# Fitting a nanobody to a VOC domain-containing protein

This site on a VOC domain-containing protein posed a mixed chemical problem. Nonpolar side chains lay among charged ones and stretches of exposed backbone, so a binder had to cover greasy patches while compensating polar groups for the water they lost.

Target sequence: MYLEHVNLVVDDIEQMLNFYQAAFPHWRVRSEGSGSWHGKPRNWLHFGDDYHYLALSDHGEGSNRELSGHSLGLAHFAYVVQSVDRVVARLVQAGYAVDKQGTQHPHRKNVYFIDPAGFEVEFVEYMSDIPAERNSD

Starting nanobody sequence: QVQLQESGGGLVQAGGSLRLSCAASGSISNILTMGWYRQAPGKEREFVAAISRYGLATYRDSVKGRFTISRDNAKNTVYLQMNSLKPEDTAVYYCAAQITLGGSTRYYWGQGTQVTVSS

Predicted structure:
Amino acid sequence: MYLEHVNLVVDDIEQMLNFYQAAFPHWRVRSEGSGSWHGKPRNWLHFGDDYHYLALSDHGEGSNRELSGHSLGLAHFAYVVQSVDRVVARLVQAGYAVDKQGTQHPHRKNVYFIDPAGFEVEFVEYMSDIPAERNSD
Amino acid sequence: QVQLQESGGGLVQAGGSLRLSCAASGSISNILTMGWYRQAPGKEREFVAAISRYGLATYRDSVKGRFTISRDNAKNTVYLQMNSLKPEDTAVYYCAAQITLGGSTRYYWGQGTQVTVSS
Repeated sequence: MYLEHVNLVVDDIEQMLNFYQAAFPHWRVRSEGSGSWHGKPRNWLHFGDDYHYLALSDHGEGSNRELSGHSLGLAHFAYVVQSVDRVVARLVQAGYAVDKQGTQHPHRKNVYFIDPAGFEVEFVEYMSDIPAERNSD
Repeated sequence: QVQLQESGGGLVQAGGSLRLSCAASGSISNILTMGWYRQAPGKEREFVAAISRYGLATYRDSVKGRFTISRDNAKNTVYLQMNSLKPEDTAVYYCAAQITLGGSTRYYWGQGTQVTVSS
């Protein structure tokens, strides 16, 4: 079992694709369409590889929750990556910057970005396959 | 409306120093990350340095140890102290910031300031 996708409501799909394409150069639009969601016209798409994807719908209004606040909602989601440094290099070349870095750890490395829709996304690299090492505090 | 205004560029001899400033003005709710990019003639724009709202600094490898980024949150200003300058640092330097305005979070760019390092 694994998490197949997250569906994010945003105001600008193209800006989100620019971010996630930079992070994951092998990702592509798998499917897309348009229609109405509860009376509001919107576009949608699935962006990913053959196994995992991000779903985006552009019927969003207003702002994302305040990430430093206490309101209920999504705090962040994360991707395990082969190399945090290479993901960071691609994102900074495309004009995006690291928001914060995880605590130093001998068996994992992680960084956080704020994507164009205001969601916090984490990229994590593990240097051990041993659960007791990769999950330690 | 948001404006980013760079200053501090100029002509300097190799081995010298310059300090760039970039002030953000306008109706601003929150500034997340601020940073610097540069572009030399005929080349692609490249990342130089960025600093998060938490003070985490990230640098391009070729400037590590020579450049220092800092920010003053009270003034909405980011600084780039450039020491031990080399001719290959010659470029237009652009300020960039991720800014929340009226609930929307977007990237904003300054107009650039010229840095010329003579040998």

Residue numbers run sequentially along each chain, without antibody numbering conventions. All structures and binding changes here came from a model's computed assessment of each variant's interface, and none was measured.

At the start, the binder used its framework and all three binding loops, CDR1 to CDR3. The framework met the target around Val92, CDR1 touched target Ala97 and Ile114, CDR2 lay along target Val98 to Gln101, and CDR3 reached target Asp11, Gly95, Tyr96 and Ile114. Each round made a mutation in the working design, the best variant up to that point, and was judged against it.

Round 1. Predicted binding with Ser52Val worsened sharply. In CDR2, serine had rested against target Asp99 and hydrogen-bonded to its backbone, whereas the valine variant could not be placed reliably on the target. Valine has no hydroxyl and adds a branch, so it probably both removed the bond and crowded the spot.

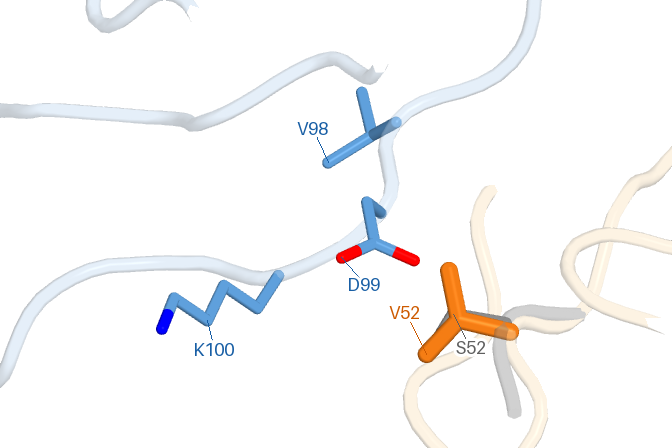
Ser52Val is laid onto the earlier design's pose, with the old side chain gray, the new one orange and target Val98, Asp99 and Lys100 blue. Dashes in these pictures mark polar contacts in a single prediction; the text goes by what most predictions agree on, which may be fewer bonds.

Round 2. The Ser104Asp form of the binder was predicted to grip the target far less tightly. This CDR3 serine had only grazed target Asp11, yet with aspartate no dependable binding arrangement emerged. Repulsion between neighbouring carboxylates was a plausible cause.

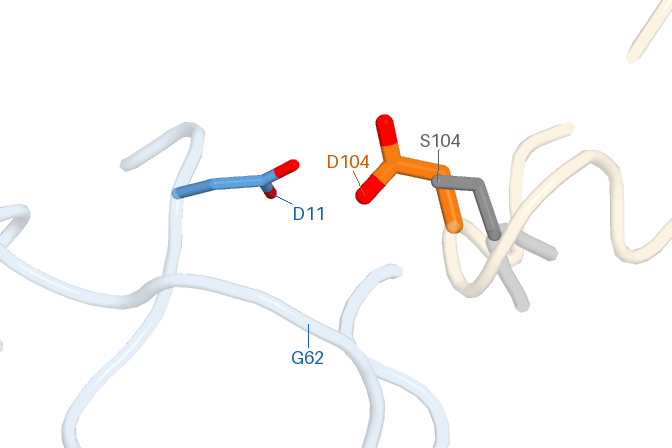
Ser104Asp is shown with target Asp11 and Gly62.

Round 3. Thr100Tyr made the binder a much tighter one in the model and entered the working design. Threonine had no consistent partner at this CDR3 position, and tyrosine merely brushed target Asn64, Arg65 and Glu66. Nearby, however, binder Gly103 gained a backbone-to-backbone hydrogen bond with target Asn64, and binder Thr105 bonded to the backbone of target Asp115 and Pro116. The ring may have helped seat the whole loop.

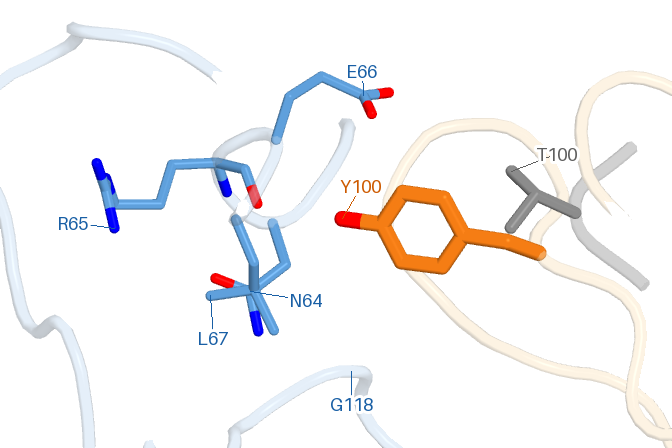
Thr100Tyr is shown with target Asn64, Arg65, Glu66, Leu67 and Gly118.

Round 4. Computed binding with Ser52Glu fell steeply. Serine's hydrogen bond to the target Asp99 backbone again gave way to an uncertain placement of the binder. Glutamate might have repelled that aspartate, but since neutral valine had also fared badly, loss of the small hydroxyl side chain was the simpler explanation.

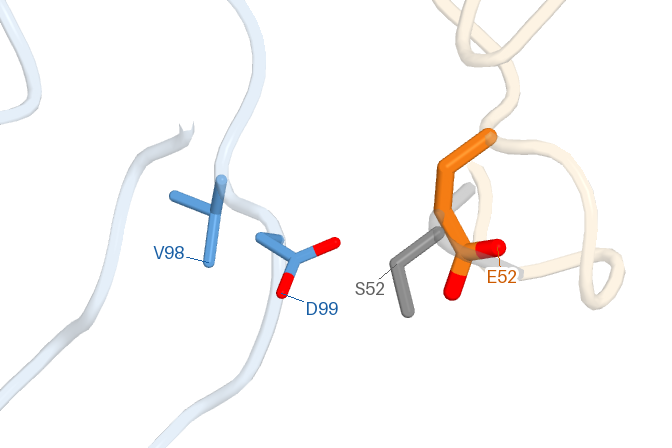
Ser52Glu is shown with target Val98 and Asp99.

Round 5. The Thr58Tyr form was expected to hold the target less tightly. This CDR2 threonine had lightly touched target Val98. Tyrosine lay against target Val92, Ala97 and Val98 and hydrogen-bonded to the Val98 backbone, while binder Tyr37 gained contact with target Val92. These added contacts did not explain the decline.

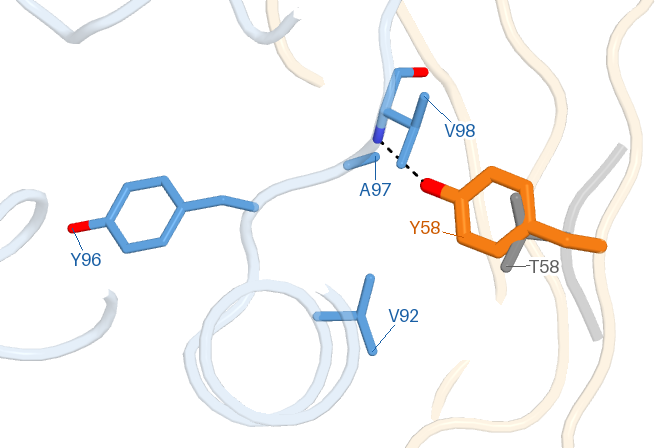
Thr58Tyr is shown with target Val92, Tyr96, Ala97 and Val98.

Round 6. Tyr107Phe gave a looser predicted binder than the working design. The CDR3 tyrosine had leaned on target Tyr96 and Pro116, whereas phenylalanine met target Gly95 instead. The two side chains differ only by a hydroxyl, which perhaps helped position the ring.

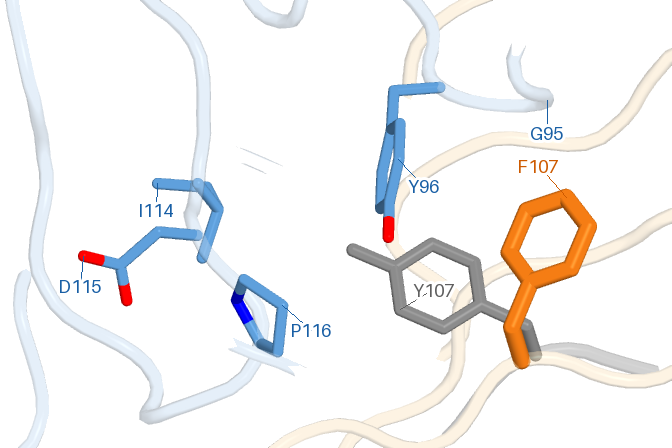
Tyr107Phe is shown with target Gly95, Tyr96 and Pro116.

Round 7. Modelled binding with Leu56Val improved, and the mutation was carried forward. In CDR2, leucine had spanned target Val98, Lys100 and Gln101, while valine retained only Gln101 in this structure. The shorter side chain may have fitted with less strain, though the contacts alone did not account for the gain.

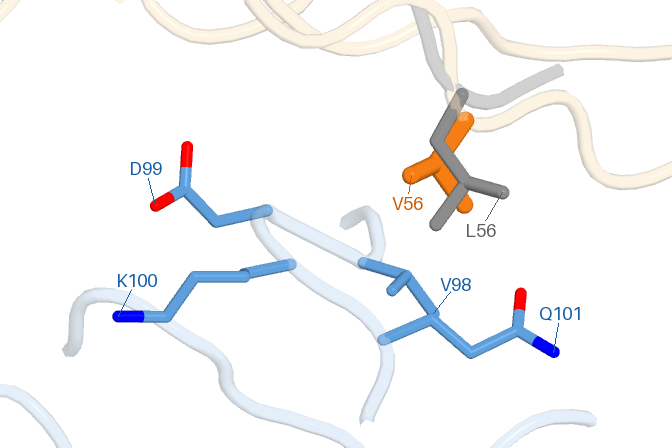
Leu56Val is shown with target Val98, Asp99, Lys100 and Gln101.

Round 8. The Thr105Trp form had a much weaker predicted grip. This CDR3 threonine had hydrogen-bonded to the backbone of target Pro116, partly through its own backbone. Tryptophan pressed against target Tyr96, Asp115 and Pro116 without those bonds. Binder Gln98 also lost its bond to the target Ile114 backbone, and binder Tyr107 left target Pro116, suggesting that the bulky ring disturbed its neighbours.

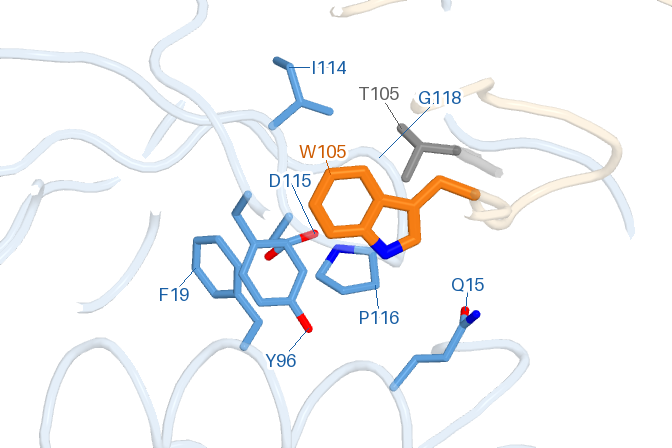
Thr105Trp is shown with target Tyr96, Ile114, Asp115 and Pro116.

Round 9. Tyr100Arg left the modelled binder neither appreciably tighter nor looser, so tyrosine stayed. Its ring had by now settled against target Glu66. Arginine hydrogen-bonded to the backbone of target Arg65 and Gly118 and lay against Leu67 and Gly118, while binder Thr105 traded a hydrogen bond for packing at target Pro116. Either large side chain seemed able to reach across.

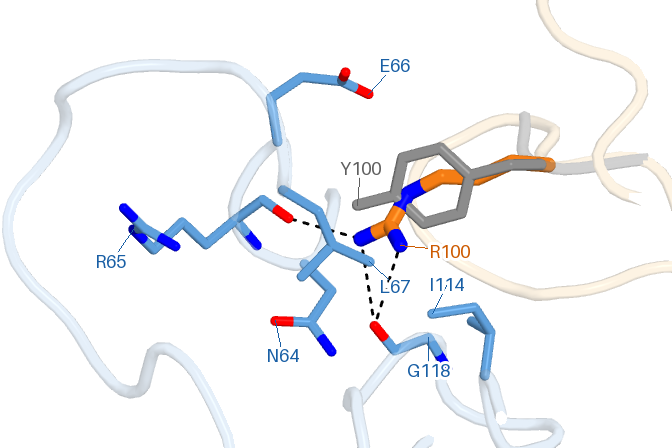
Tyr100Arg is shown with target Arg65, Glu66, Leu67 and Gly118.

Round 10. Predicted binding with Arg53His deteriorated greatly. The CDR2 arginine had formed a salt bridge with target Asp99, and histidine offered only a hydrogen bond to it. Being shorter and mostly uncharged at neutral pH, histidine probably could not replace the attraction between opposite charges.

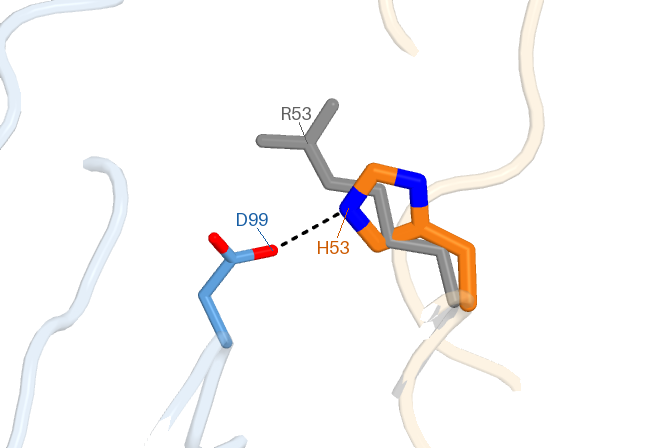
Arg53His is shown with target Asp99.

Round 11. The Ser104Arg form was computed to grip more tightly and became the working design. Serine had skimmed target Asp11, Pro116 and Ala117. Arginine lay against target Asp11, formed a salt bridge with it and hydrogen-bonded to the target Gly62 backbone. Binder Gln98 moved its hydrogen bond from the backbone of target Ile114 to that of Ala97, nestling against Tyr96 and Ala97, and binder Thr105 lost a bond to target Pro116. Together with round 2, this suggested a preference for positive charge here.

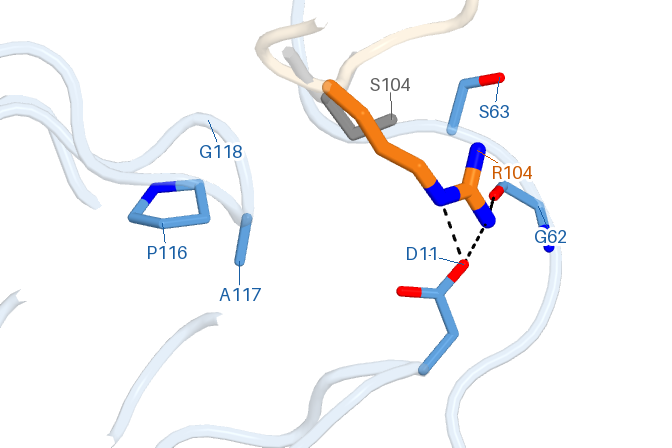
Ser104Arg is shown with target Asp11, Gly62, Pro116 and Ala117.

Round 12. Tyr100Thr, a return to the starting residue, made the binder looser in the prediction. Tyrosine had now been hydrogen-bonding to the target Arg65 backbone and covering target Leu67, Ile114 and Gly118. Threonine found no lasting partner, and binder Gln98 lost its packing against target Tyr96 and Ala97. Threonine was presumably too short, and tyrosine was retained.

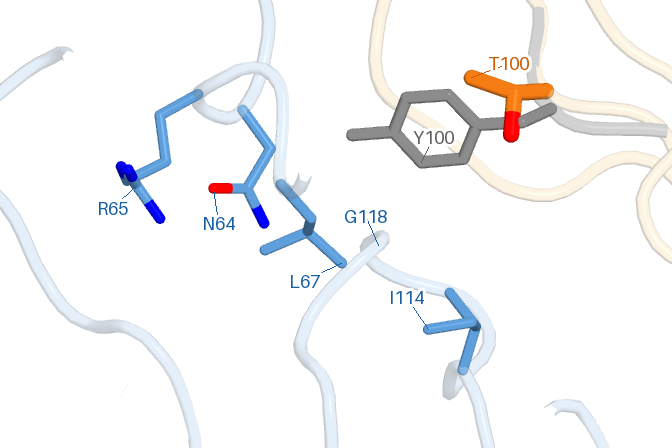
Tyr100Thr is shown with target Arg65, Leu67, Ile114 and Gly118.

Round 13. Modelled binding with Arg53Tyr worsened severely. Arginine had touched target Leu67 and paired with Asp99, but tyrosine engaged nothing consistently. The binder shifted on the target, and its Gln98 lost contact with target Tyr96 and Ala97. As with histidine, the missing salt bridge was a likely cause.

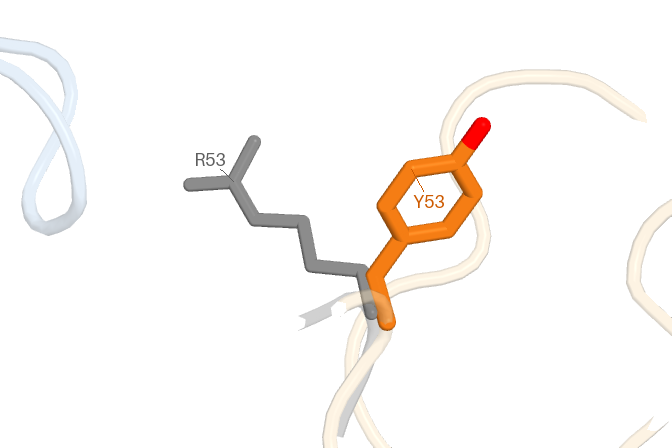
Arg53Tyr is shown with the old binder laid onto the new pose and no target residue near enough to draw.

Round 14. The Gly103Ala form was predicted to hold on less tightly. Both residues made only glancing contacts from CDR3, around target Ser63, Asn64 and Ala117. Binder Gly102 gained a backbone hydrogen bond with target Asn64, and binder Arg104 a salt bridge with target Asp12, but binder Gln98 left target Tyr96 and Ala97 for the Ile114 backbone. These exchanges gave no clear explanation, although the loop may have needed glycine's flexibility.

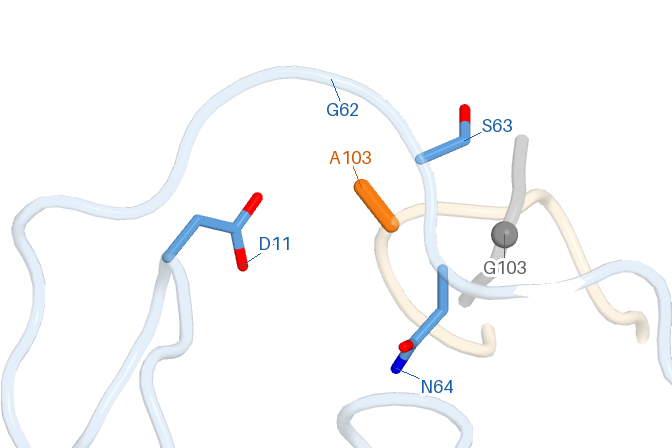
Gly103Ala is shown with target Asp11, Gly62, Ser63 and Asn64.

Round 15. Asn30Gln left the binder's expected affinity about the same and was not adopted. The CDR1 asparagine had made no persistent contact, and the longer glutamine only just reached target Leu67 and Ser68. A similar amide at the rim probably changed little.

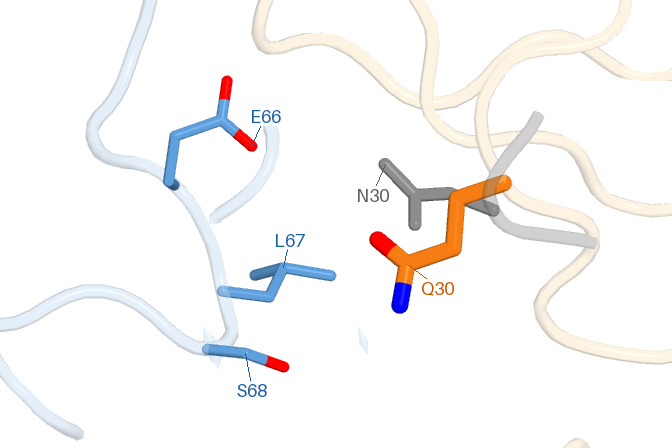
Asn30Gln is shown with target Glu66, Leu67 and Ser68.

Round 16. Computed binding with Thr105Phe worsened, so threonine stayed. Its hydrogen bonds to the backbone of target Asp115 and Pro116 were replaced by ring contacts with target Tyr96, Ile114 and Pro116. Binder Gln98 lost its hold on target Ala97, and binder Tyr100 its bond to target Arg65. As with tryptophan, aromatic bulk seemed a poor exchange for hydrogen bonds.

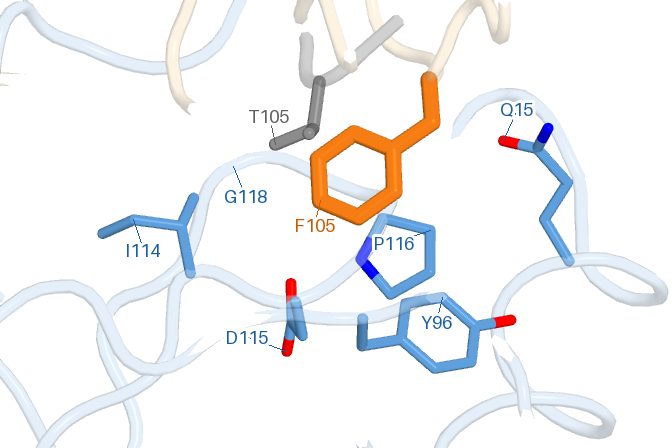
Thr105Phe is shown with target Tyr96, Ile114, Asp115 and Pro116.

The best design overall was Leu56Val + Thr100Tyr + Ser104Arg. It was predicted to bind far better than the start, with a confidently modelled interface.

Final sequence: QVQLQESGGGLVQAGGSLRLSCAASGSISNILTMGWYRQAPGKEREFVAAISRYGVATYRDSVKGRFTISRDNAKNTVYLQMNSLKPEDTAVYYCAAQIYLGGRTRYYWGQGTQVTVSS

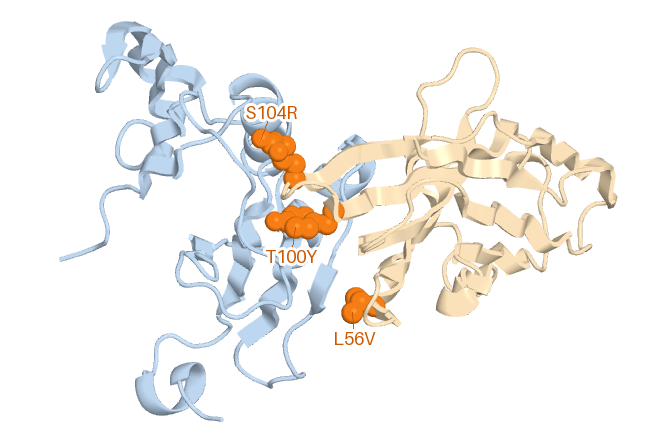
The whole final complex is shown with the target pale blue, the binder pale orange and side chains that differ from the start as orange spheres.

For this target, the predictions favored positive charge opposite its aspartates, with binder Arg53 meeting target Asp99 and binder Arg104 meeting target Asp11. They also favored small hydroxyl side chains against exposed backbone: binder Ser52 at target Asp99, and binder Thr105 at target Asp115 and Pro116. Binder position 100 appeared to need reach toward target Arg65 and Leu67, which tyrosine and arginine supplied about equally well.

Elsewhere in the binder, valine was preferred to leucine at 56, glycine to alanine at 103, and tyrosine to phenylalanine at 107. Binder Leu32, Thr33, Tyr37, Arg45, Phe47, Tyr54, Gln98 and Gly102 also formed part of the interface, but their preferences went untested. The predictions argued against larger side chains at binder position 52, an acid at 104, and aromatic rings at 53, 58 or 105, even where a ring added contacts.